# Nanobody variants against bacterial MutS

The starting design is a nanobody modelled against a sequence from the bacterial DNA mismatch repair protein MutS, where it sits across the end of a helix and the loop that follows.

Target sequence: MHEYPIDGELDLHTFNPSDVGDLVPEYVRACHEKGLTEVRIIHGKGTGTLRRQVRSILDEHPLVLDYNKATDASGWGATIAQLTPSEPDGTDERTSPAP

Starting nanobody: EVQLVESGGGLVQPGGSLTLSCAASGFTFSLYVMAWYRQAPGKKRELVAYIIPSGSTNYMKSVKGRFTISRDNAKNSVYLQMNSLRAEDTAVYYCAARLIGSRKLYWGQGTLVTVSS

Predicted starting complex, target first:
Amino acid sequence: MHEYPIDGELDLHTFNPSDVGDLVPEYVRACHEKGLTEVRIIHGKGTGTLRRQVRSILDEHPLVLDYNKATDASGWGATIAQLTPSEPDGTDERTSPAP
Amino acid sequence: EVQLVESGGGLVQPGGSLTLSCAASGFTFSLYVMAWYRQAPGKKRELVAYIIPSGSTNYMKSVKGRFTISRDNAKNSVYLQMNSLRAEDTAVYYCAARLIGSRKLYWGQGTLVTVSS
């Protein structure tokens, strides 16, 4: 993981499927720390098992606002996660920061 | 309505330990992802750890092996056991809650942890 670039694209084909449960949440966190607002996760089209696992992880991740299938030619082969901003929006709301 | 109340913060020496607690009300606790965030002065808020309804956990890299998040659904509470504390762990710690699939994150008021010799 330390040598993998944190540029907003994670290609799961180069990793052992059994590591996905740890890898995806860590990559999302690393991208968010770099200020990225979007992460592309390439899981392939296969049987759909890896896609379902990725989306389950994204559903539960506190830093993920939403996700959709990719709009590029591979569509099904990647999921695009939208992340919370690294900083609050700045517009004050009593519901955002603690009082 | 929804309330998250943190406690257990304080002053502790480097290498020490502290347990934070968060008491939750106003929602069905067992269905929510619970999380701890922290924010040091002048720094952005960062996700420290989270625990999903099934009990699986996730940690930021700098706290793995030192911090443990846990939940007690019968008591509507989430905990953060912090061991081997370092000066860089000094921050206000916030409890947060989110229903799986929802975009709404609820926040507590925060509890201050100061790690200083």
């Amino acid at each position: 993981m330390h040598e993998y670039p944190i540029d907003g694209e994670l290609d799961l084909h180069t990793f052992n499927p059994s590591d996905v449960g740890d890898l995806v949440p860590e990559y999302v966190r690393a991208c968010h720390e770099k200020g990225l607002t979007e992460v592309r996760i390439i899981h392939g089209k296969g049987t759909g098992t890896l896609r379902r696992q990725v989306r389950s992880i994204l559903d539960e991740h506190p830093l993920v606002l939403d996700y959709n299938k990719a709009t590029d030619a591979s569509g099904w082969g990647a999921t695009i996660a939208q992340l919370t901003p690294s900083e609050p929006d700045g517009t004050d709301e009593r519901t955002s920061p603690a009082p | 309505e929804v309330q998250l109340v943190e406690s257990g913060g304080g002053l502790v020496q480097p290498g020490g330990s502290l347990t934070l607690s968060c008491a939750a009300s106003g929602f069905t606790f067992s269905l929510y992802v619970m999380a701890w965030y922290r924010q040091a002065p002048g720094k952005k808020r960062e996700l420290v750890a989270y625990i999903i309804p099934s009990g699986s956990t996730n940690y930021m890299k700098s706290v793995k092996g030192r911090f443990t998040i846990s939940r007690d659904n019968a008591k509507n509470s989430v905990y953060l056991q912090m061991n081997s504390l370092r000066a860089e762990d000094t921050a206000v710690y916030y409890c947060a809650a989110r229903l799986i699939g929802s975009r709404k994150l609820y926040w507590g008021q925060g509890t201050l942890v100061t790690v200083s010799s």

All structures here are predicted, and the binding outcomes are computed from their interfaces rather than measured. Numbering is sequential along each chain, with no antibody scheme.

Binder V33 in CDR1, I52 in CDR2 and I100 in CDR3 gather around target E60 at the helix end, while binder Y50 and R98 meet the adjoining loop. Binder L47, N58 and M60 hold target R29 on another helix, and binder R103 pairs with target D66. This design is the first baseline.

## Y50F+N58D

This candidate is a poorer predicted binder. In the baseline's CDR2, Y50 lies against target H61 and P62, and N58 hydrogen-bonds to target R29. The mutations remove a hydroxyl and turn an amide into an acid. Aspartate could in principle pair with arginine, but no reliable pose emerges, and neither mutation can be blamed alone.

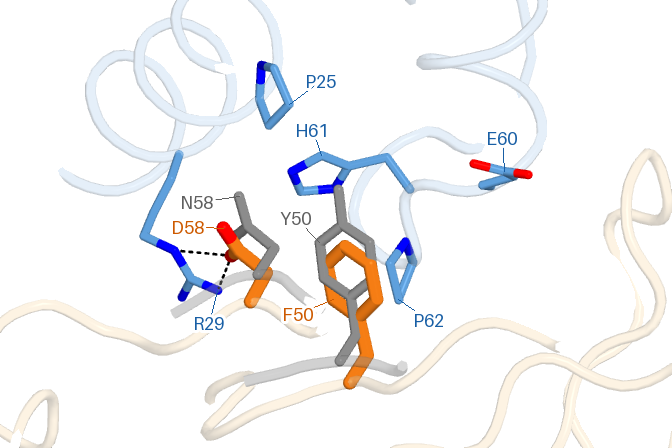
Y50F+N58D near target R29, H61 and P62, with old side chains gray, new ones orange and target residues blue. Only one of the repeated predictions is pictured each time, with dashes for its possible hydrogen bonds; the text follows the consensus of the predictions, so the two can differ.

## Y50I+R98L

The pair is predicted to destabilize the complex. Isoleucine removes the ring that meets target H61 and P62, and leucine's side chain cannot replace the hydrogen bonds from binder R98 to the backbone of target H61 and V64. Either could matter, though the candidate's placement is uncertain.

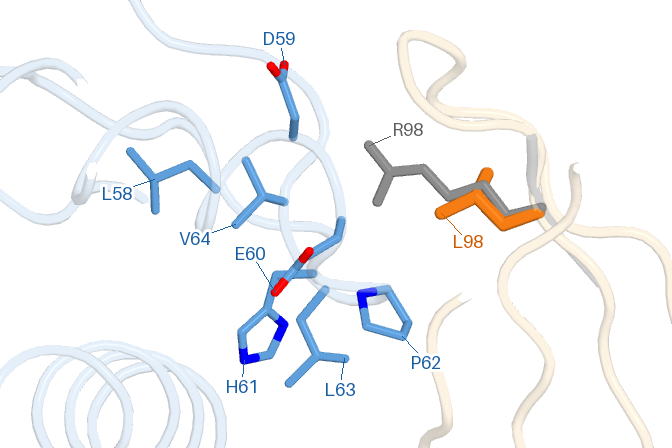
R98L laid onto the baseline pose, near target H61, P62 and V64.

## V33I

V33I gives a predicted loss. The CDR1 valine rests against target E60, and isoleucine adds one carbon. Crowding is a possible reason, but there is no dependable pose to confirm it.

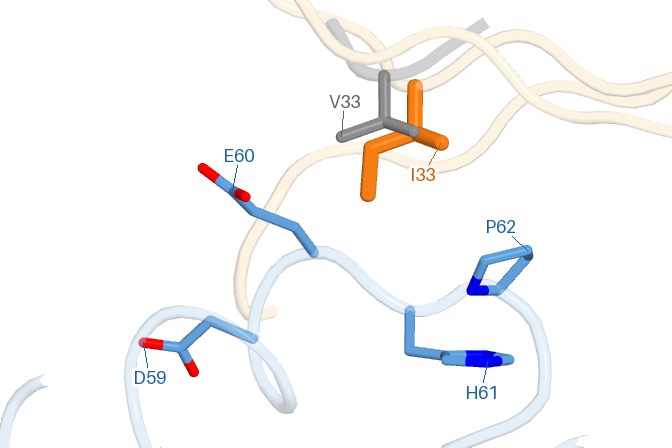
V33I beside target D59, E60, H61 and P62.

## I52P+Y59D

Predicted binding is essentially unchanged, and the baseline stays. In CDR2, proline keeps isoleucine's contact with target E60, while aspartate loses tyrosine's faint contact with target R29.

The pose shifts, breaking the hydrogen bonds from binder L47 and N58 to target R29 and from binder G101 to target D59. Possibly in compensation, binder S54 hydrogen-bonds to target E60, and binder A35 and M60 reach target P62 and P25, respectively.

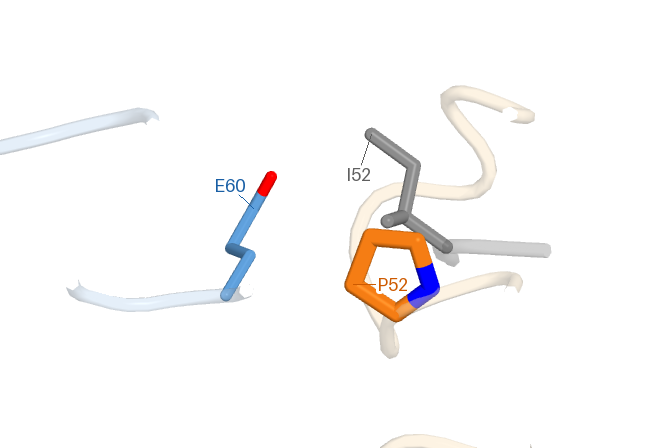
I52P beside target E60.

## I52L+R103Y

These mutations bring a predicted loss. Leucine changes the branching of a side chain touching target E60, and tyrosine removes the CDR3 charge that pairs with target D66. The new contacts cannot be read reliably, so the cause stays open.

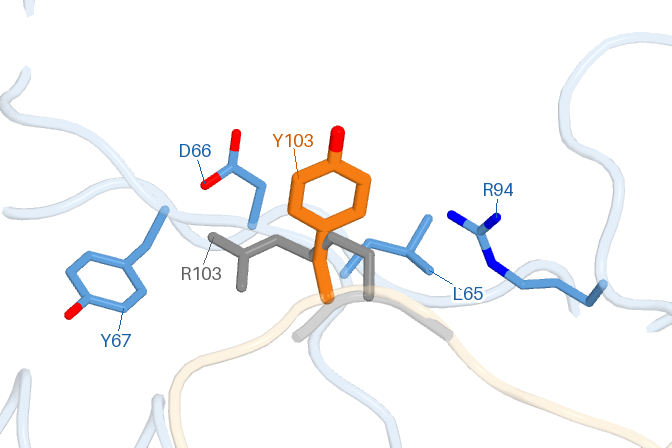
R103Y near target L65, D66, Y67 and R94.

## I100L

I100L is predicted to destabilize the complex. The CDR3 isoleucine lies against target D59 and E60. Leucine is similar in size and hydrophobicity, which suggests a shape effect, although the model cannot place this candidate with confidence.

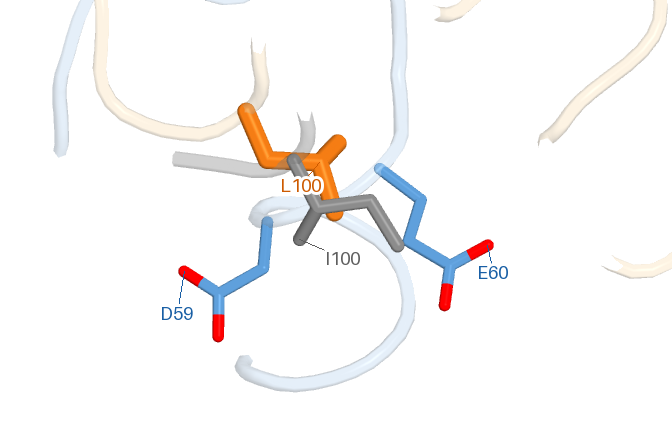
I100L beside target D59 and E60.

## I52T+R103A

The result is a poorer predicted binder. Threonine offers target E60 a smaller, more polar neighbor, and alanine cannot form the salt bridge to target D66. Lost contact is a plausible explanation, but the pose is unresolved and the effects are not separated.

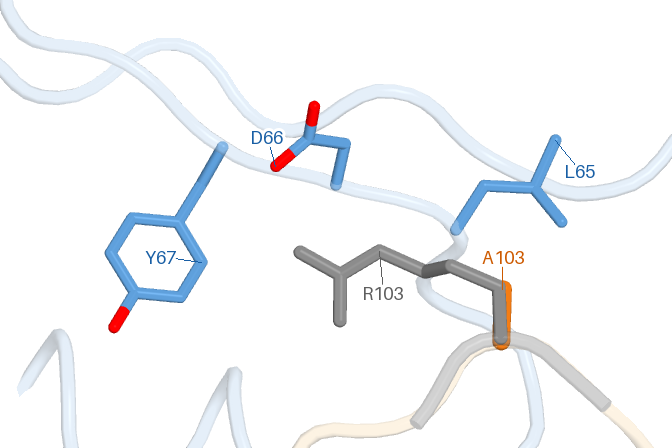
R103A laid onto the baseline pose, near target L65, D66 and Y67.

## R98K+R103Q

This CDR3 pair gives a large predicted gain and becomes the baseline. Binder R98 hydrogen-bonds to the backbone of target H61 and V64; in a shifted pose, K98 bonds to the backbone of target D59 and lies along H61 and P62. Binder Q103 replaces the salt bridge to target D66 with a hydrogen bond and also touches target L65.

The slimmer lysine may fit the helix end better while keeping a positive charge near its carbonyls, but the gain belongs to the pair.

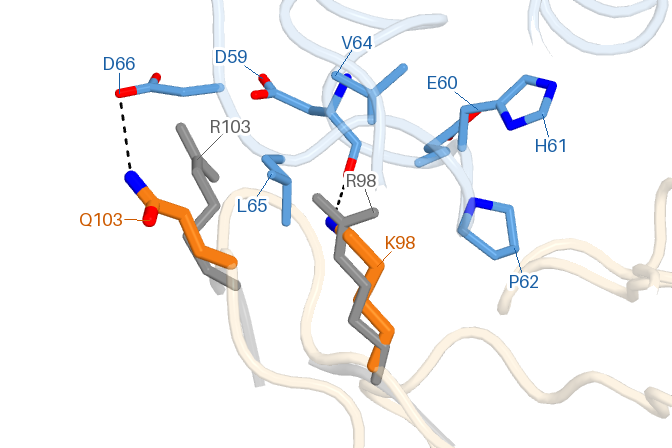
R98K+R103Q among target D59, H61, P62, V64, L65 and D66.

## N58S+Q103R

Against the new baseline, this is a predicted loss. Binder R103 regains the salt bridge to target D66 and stays against L65. The shorter binder S58 gives up asparagine's hydrogen bond to target R29 and only grazes P25. That missing bond may matter more than the restored charge pair.

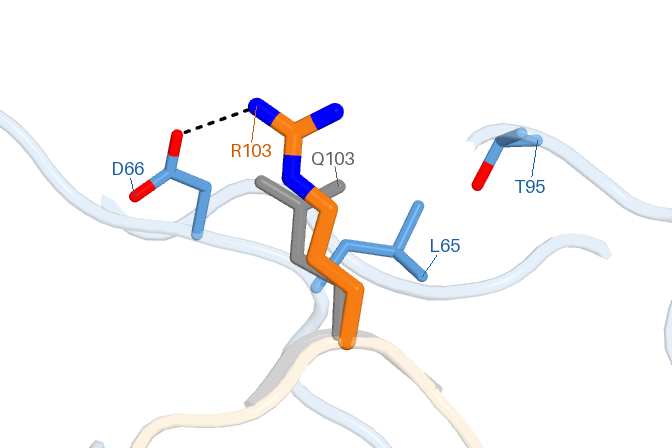
Q103R near target L65, D66 and T95.

## Q103R+K104Y

This combination is predicted to stabilize the complex and is carried forward. Binder R103 keeps contact with target L65 but loses glutamine's hold on D66, forming no salt bridge this time. Next door in CDR3, K104 only skims target E93, and Y104 just brushes target P97 and A98. These sparse contacts do not explain the gain.

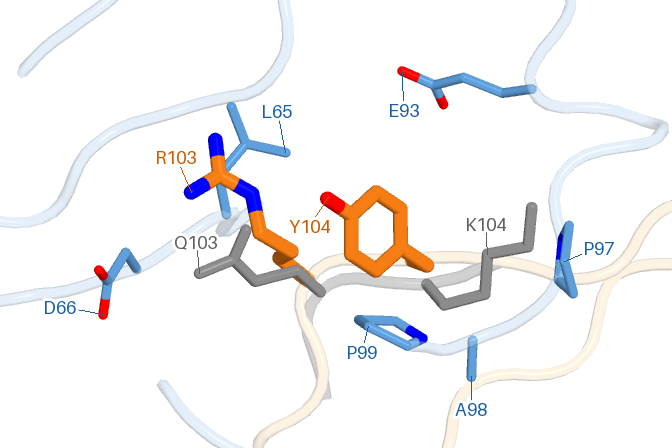
Q103R+K104Y near target L65, D66, E93, P97 and A98.

## Y50E+Y106E

The candidate is a far poorer predicted binder, with no trustworthy pose. In the baseline, binder Y50 meets target H61 and P62, and Y106 in CDR3 meets target P97. Aromatic rings suit proline surfaces, so two glutamates probably sacrifice packing while bringing negative charge toward an acidic site.

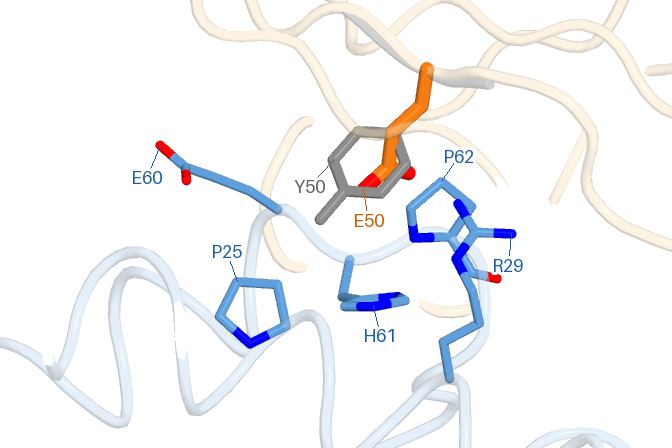
Y50E laid onto the baseline pose, near target R29, E60, H61 and P62.

## Y106H

Y106H is about neutral for predicted binding and is not kept. Tyrosine touches target P97, whereas histidine finds no lasting partner. That contact appears dispensable, hinting that Y50E matters more in the preceding pair, although histidine does not test the effect of an acid.

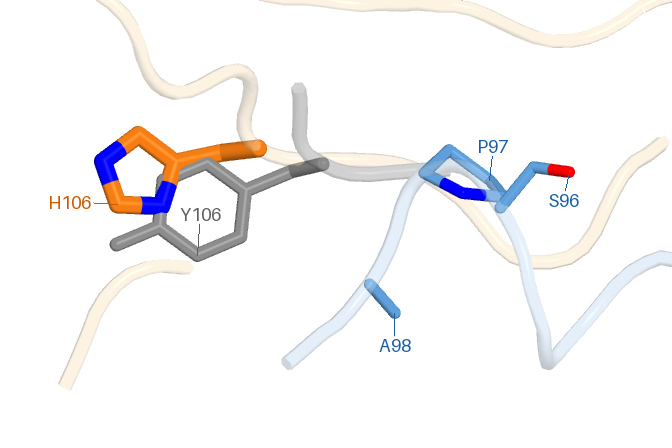
Y106H near target S96, P97 and A98.

## N58W+Y106W

The two tryptophans give a large predicted loss. Binder W58 spreads over target P25, E26 and R29 without asparagine's hydrogen bond, and binder W106 touches target S96 as well as P97. Meanwhile, framework L47 loses both its packing and its backbone hydrogen bond with target R29, and binder E46 approaches the like-charged target E33. The added bulk seems to disrupt more useful contacts than it creates.

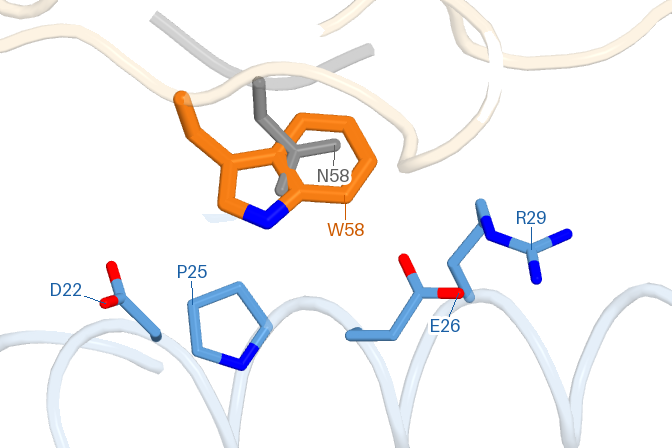
N58W near target D22, P25, E26 and R29.

## K98D

K98D is predicted to destabilize the complex greatly. The baseline lysine donates a hydrogen bond to the backbone of target D59 and lies against E60, H61 and P62. Aspartate is shorter, cannot donate that bond and is probably repelled by the nearby acids, though its position cannot be modelled reliably.

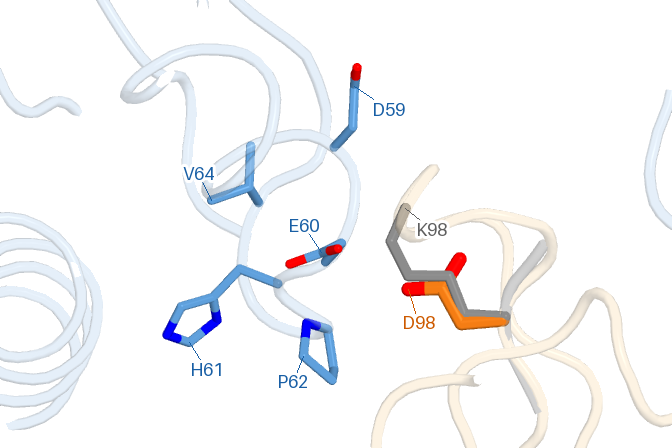
K98D laid onto the baseline pose, near target D59, E60, H61 and P62.

## Y59D

Alone, Y59D makes a far poorer predicted binder. The tyrosine has only marginal contact with target R29, and aspartate has no steady partner. Around it, binder L47 and N58 lose their hydrogen bonds to R29, L47 also loses its packing there, and N58 now touches target P25.

The tyrosine may therefore support this patch indirectly. The same bonds break in the neutral I52P+Y59D candidate, where a different baseline and new contacts may mask the cost.

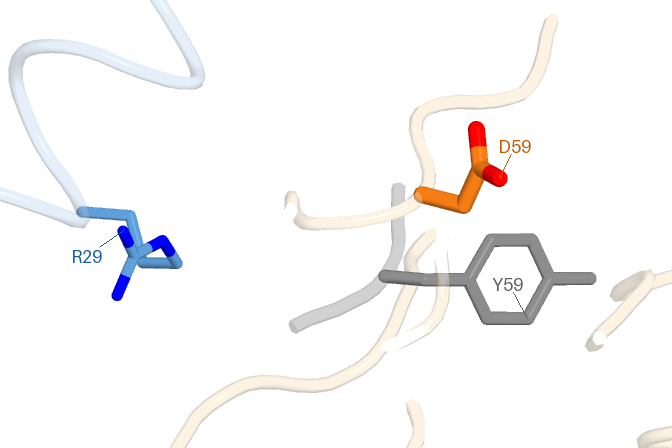
Y59D beside target R29.

## I52K+G101N

This pair produces a large predicted loss and no well-defined pose. In the baseline, binder I52 touches target E60, and G101 in CDR3 bonds backbone to backbone with target D59. Asparagine may hinder a conformation that glycine allows, or lysine may fit badly despite its complementary charge.

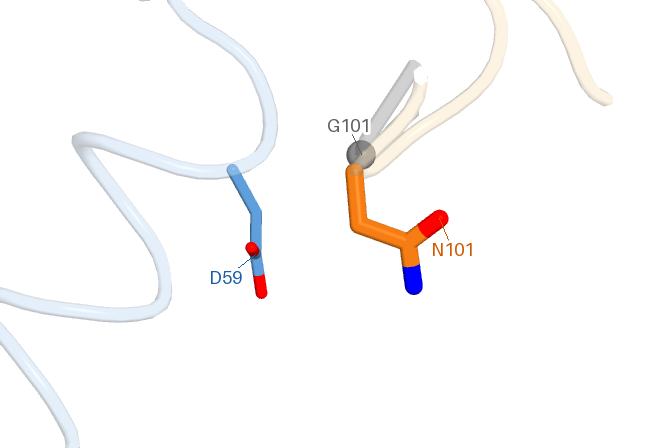
G101N beside target D59.

## I100R

I100R gives a predicted gain and becomes the baseline. Arginine keeps isoleucine's packing against target D59 and E60, forms salt bridges with both, and adds a hydrogen bond to target S56. Unlike the leucine tried on the starting design, it offers this acidic surface a positive tip, which probably explains the benefit.

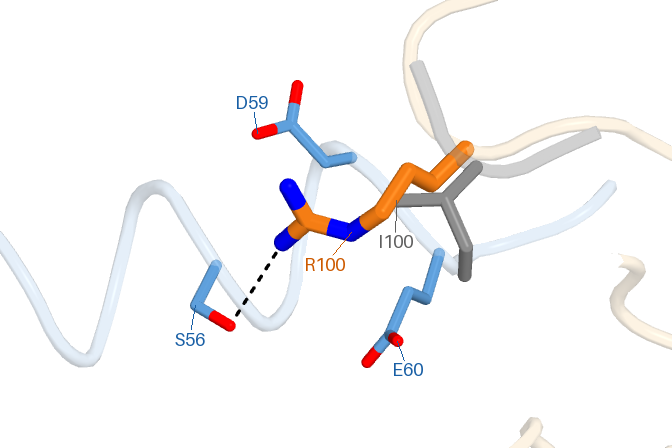
I100R beside target S56, D59 and E60.

## The best design: R98K+I100R+K104Y

The best design is a far better predicted binder than the start, and its interface is modelled with confidence. Position 103 has returned to arginine.

Final nanobody: EVQLVESGGGLVQPGGSLTLSCAASGFTFSLYVMAWYRQAPGKKRELVAYIIPSGSTNYMKSVKGRFTISRDNAKNSVYLQMNSLRAEDTAVYYCAAKLRGSRYLYWGQGTLVTVSS

In this model, binder K98 lies against target E60, H61 and P62, with its hydrogen bond now going to the backbone of V64. The target's C-terminal tail also takes part: S96 meets binder Y104 and L105, while A98 and P99 meet the framework, including W107.

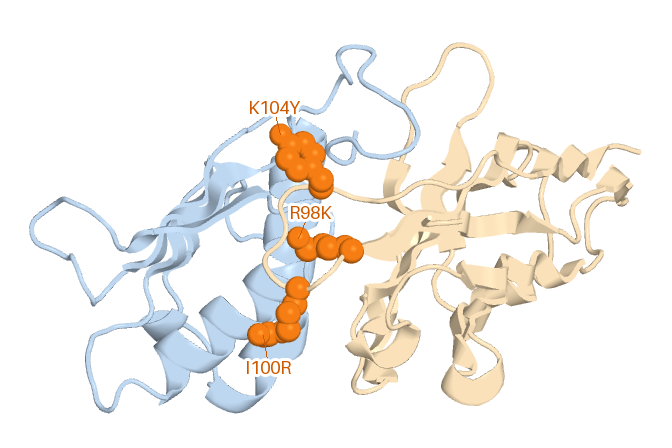
The final complex, with the target pale blue, the binder pale orange and the side chains of R98K+I100R+K104Y as orange spheres.

## What this target wants from a binder

The predictions favor long, positive CDR3 side chains at the acidic helix end formed by target D59 and E60: lysine at binder position 98 and arginine at 100. Around them, they favor keeping a compact V33 and an aromatic Y50 against target H61 and P62, along with G101 for its backbone bond, although the last two are tested only in pairs.

Target R29 appears to be a second anchor, best served by binder L47 and a hydrogen-bonding N58, with Y59 in support. A salt bridge to target D66 and the contact made by binder Y106 look optional.

The predictions disfavor an acid at binder position 98, aspartate at 59 on its own, and added bulk that disturbs the R29 patch. Even conservative hydrophobic swaps beside target E60 can carry a predicted cost.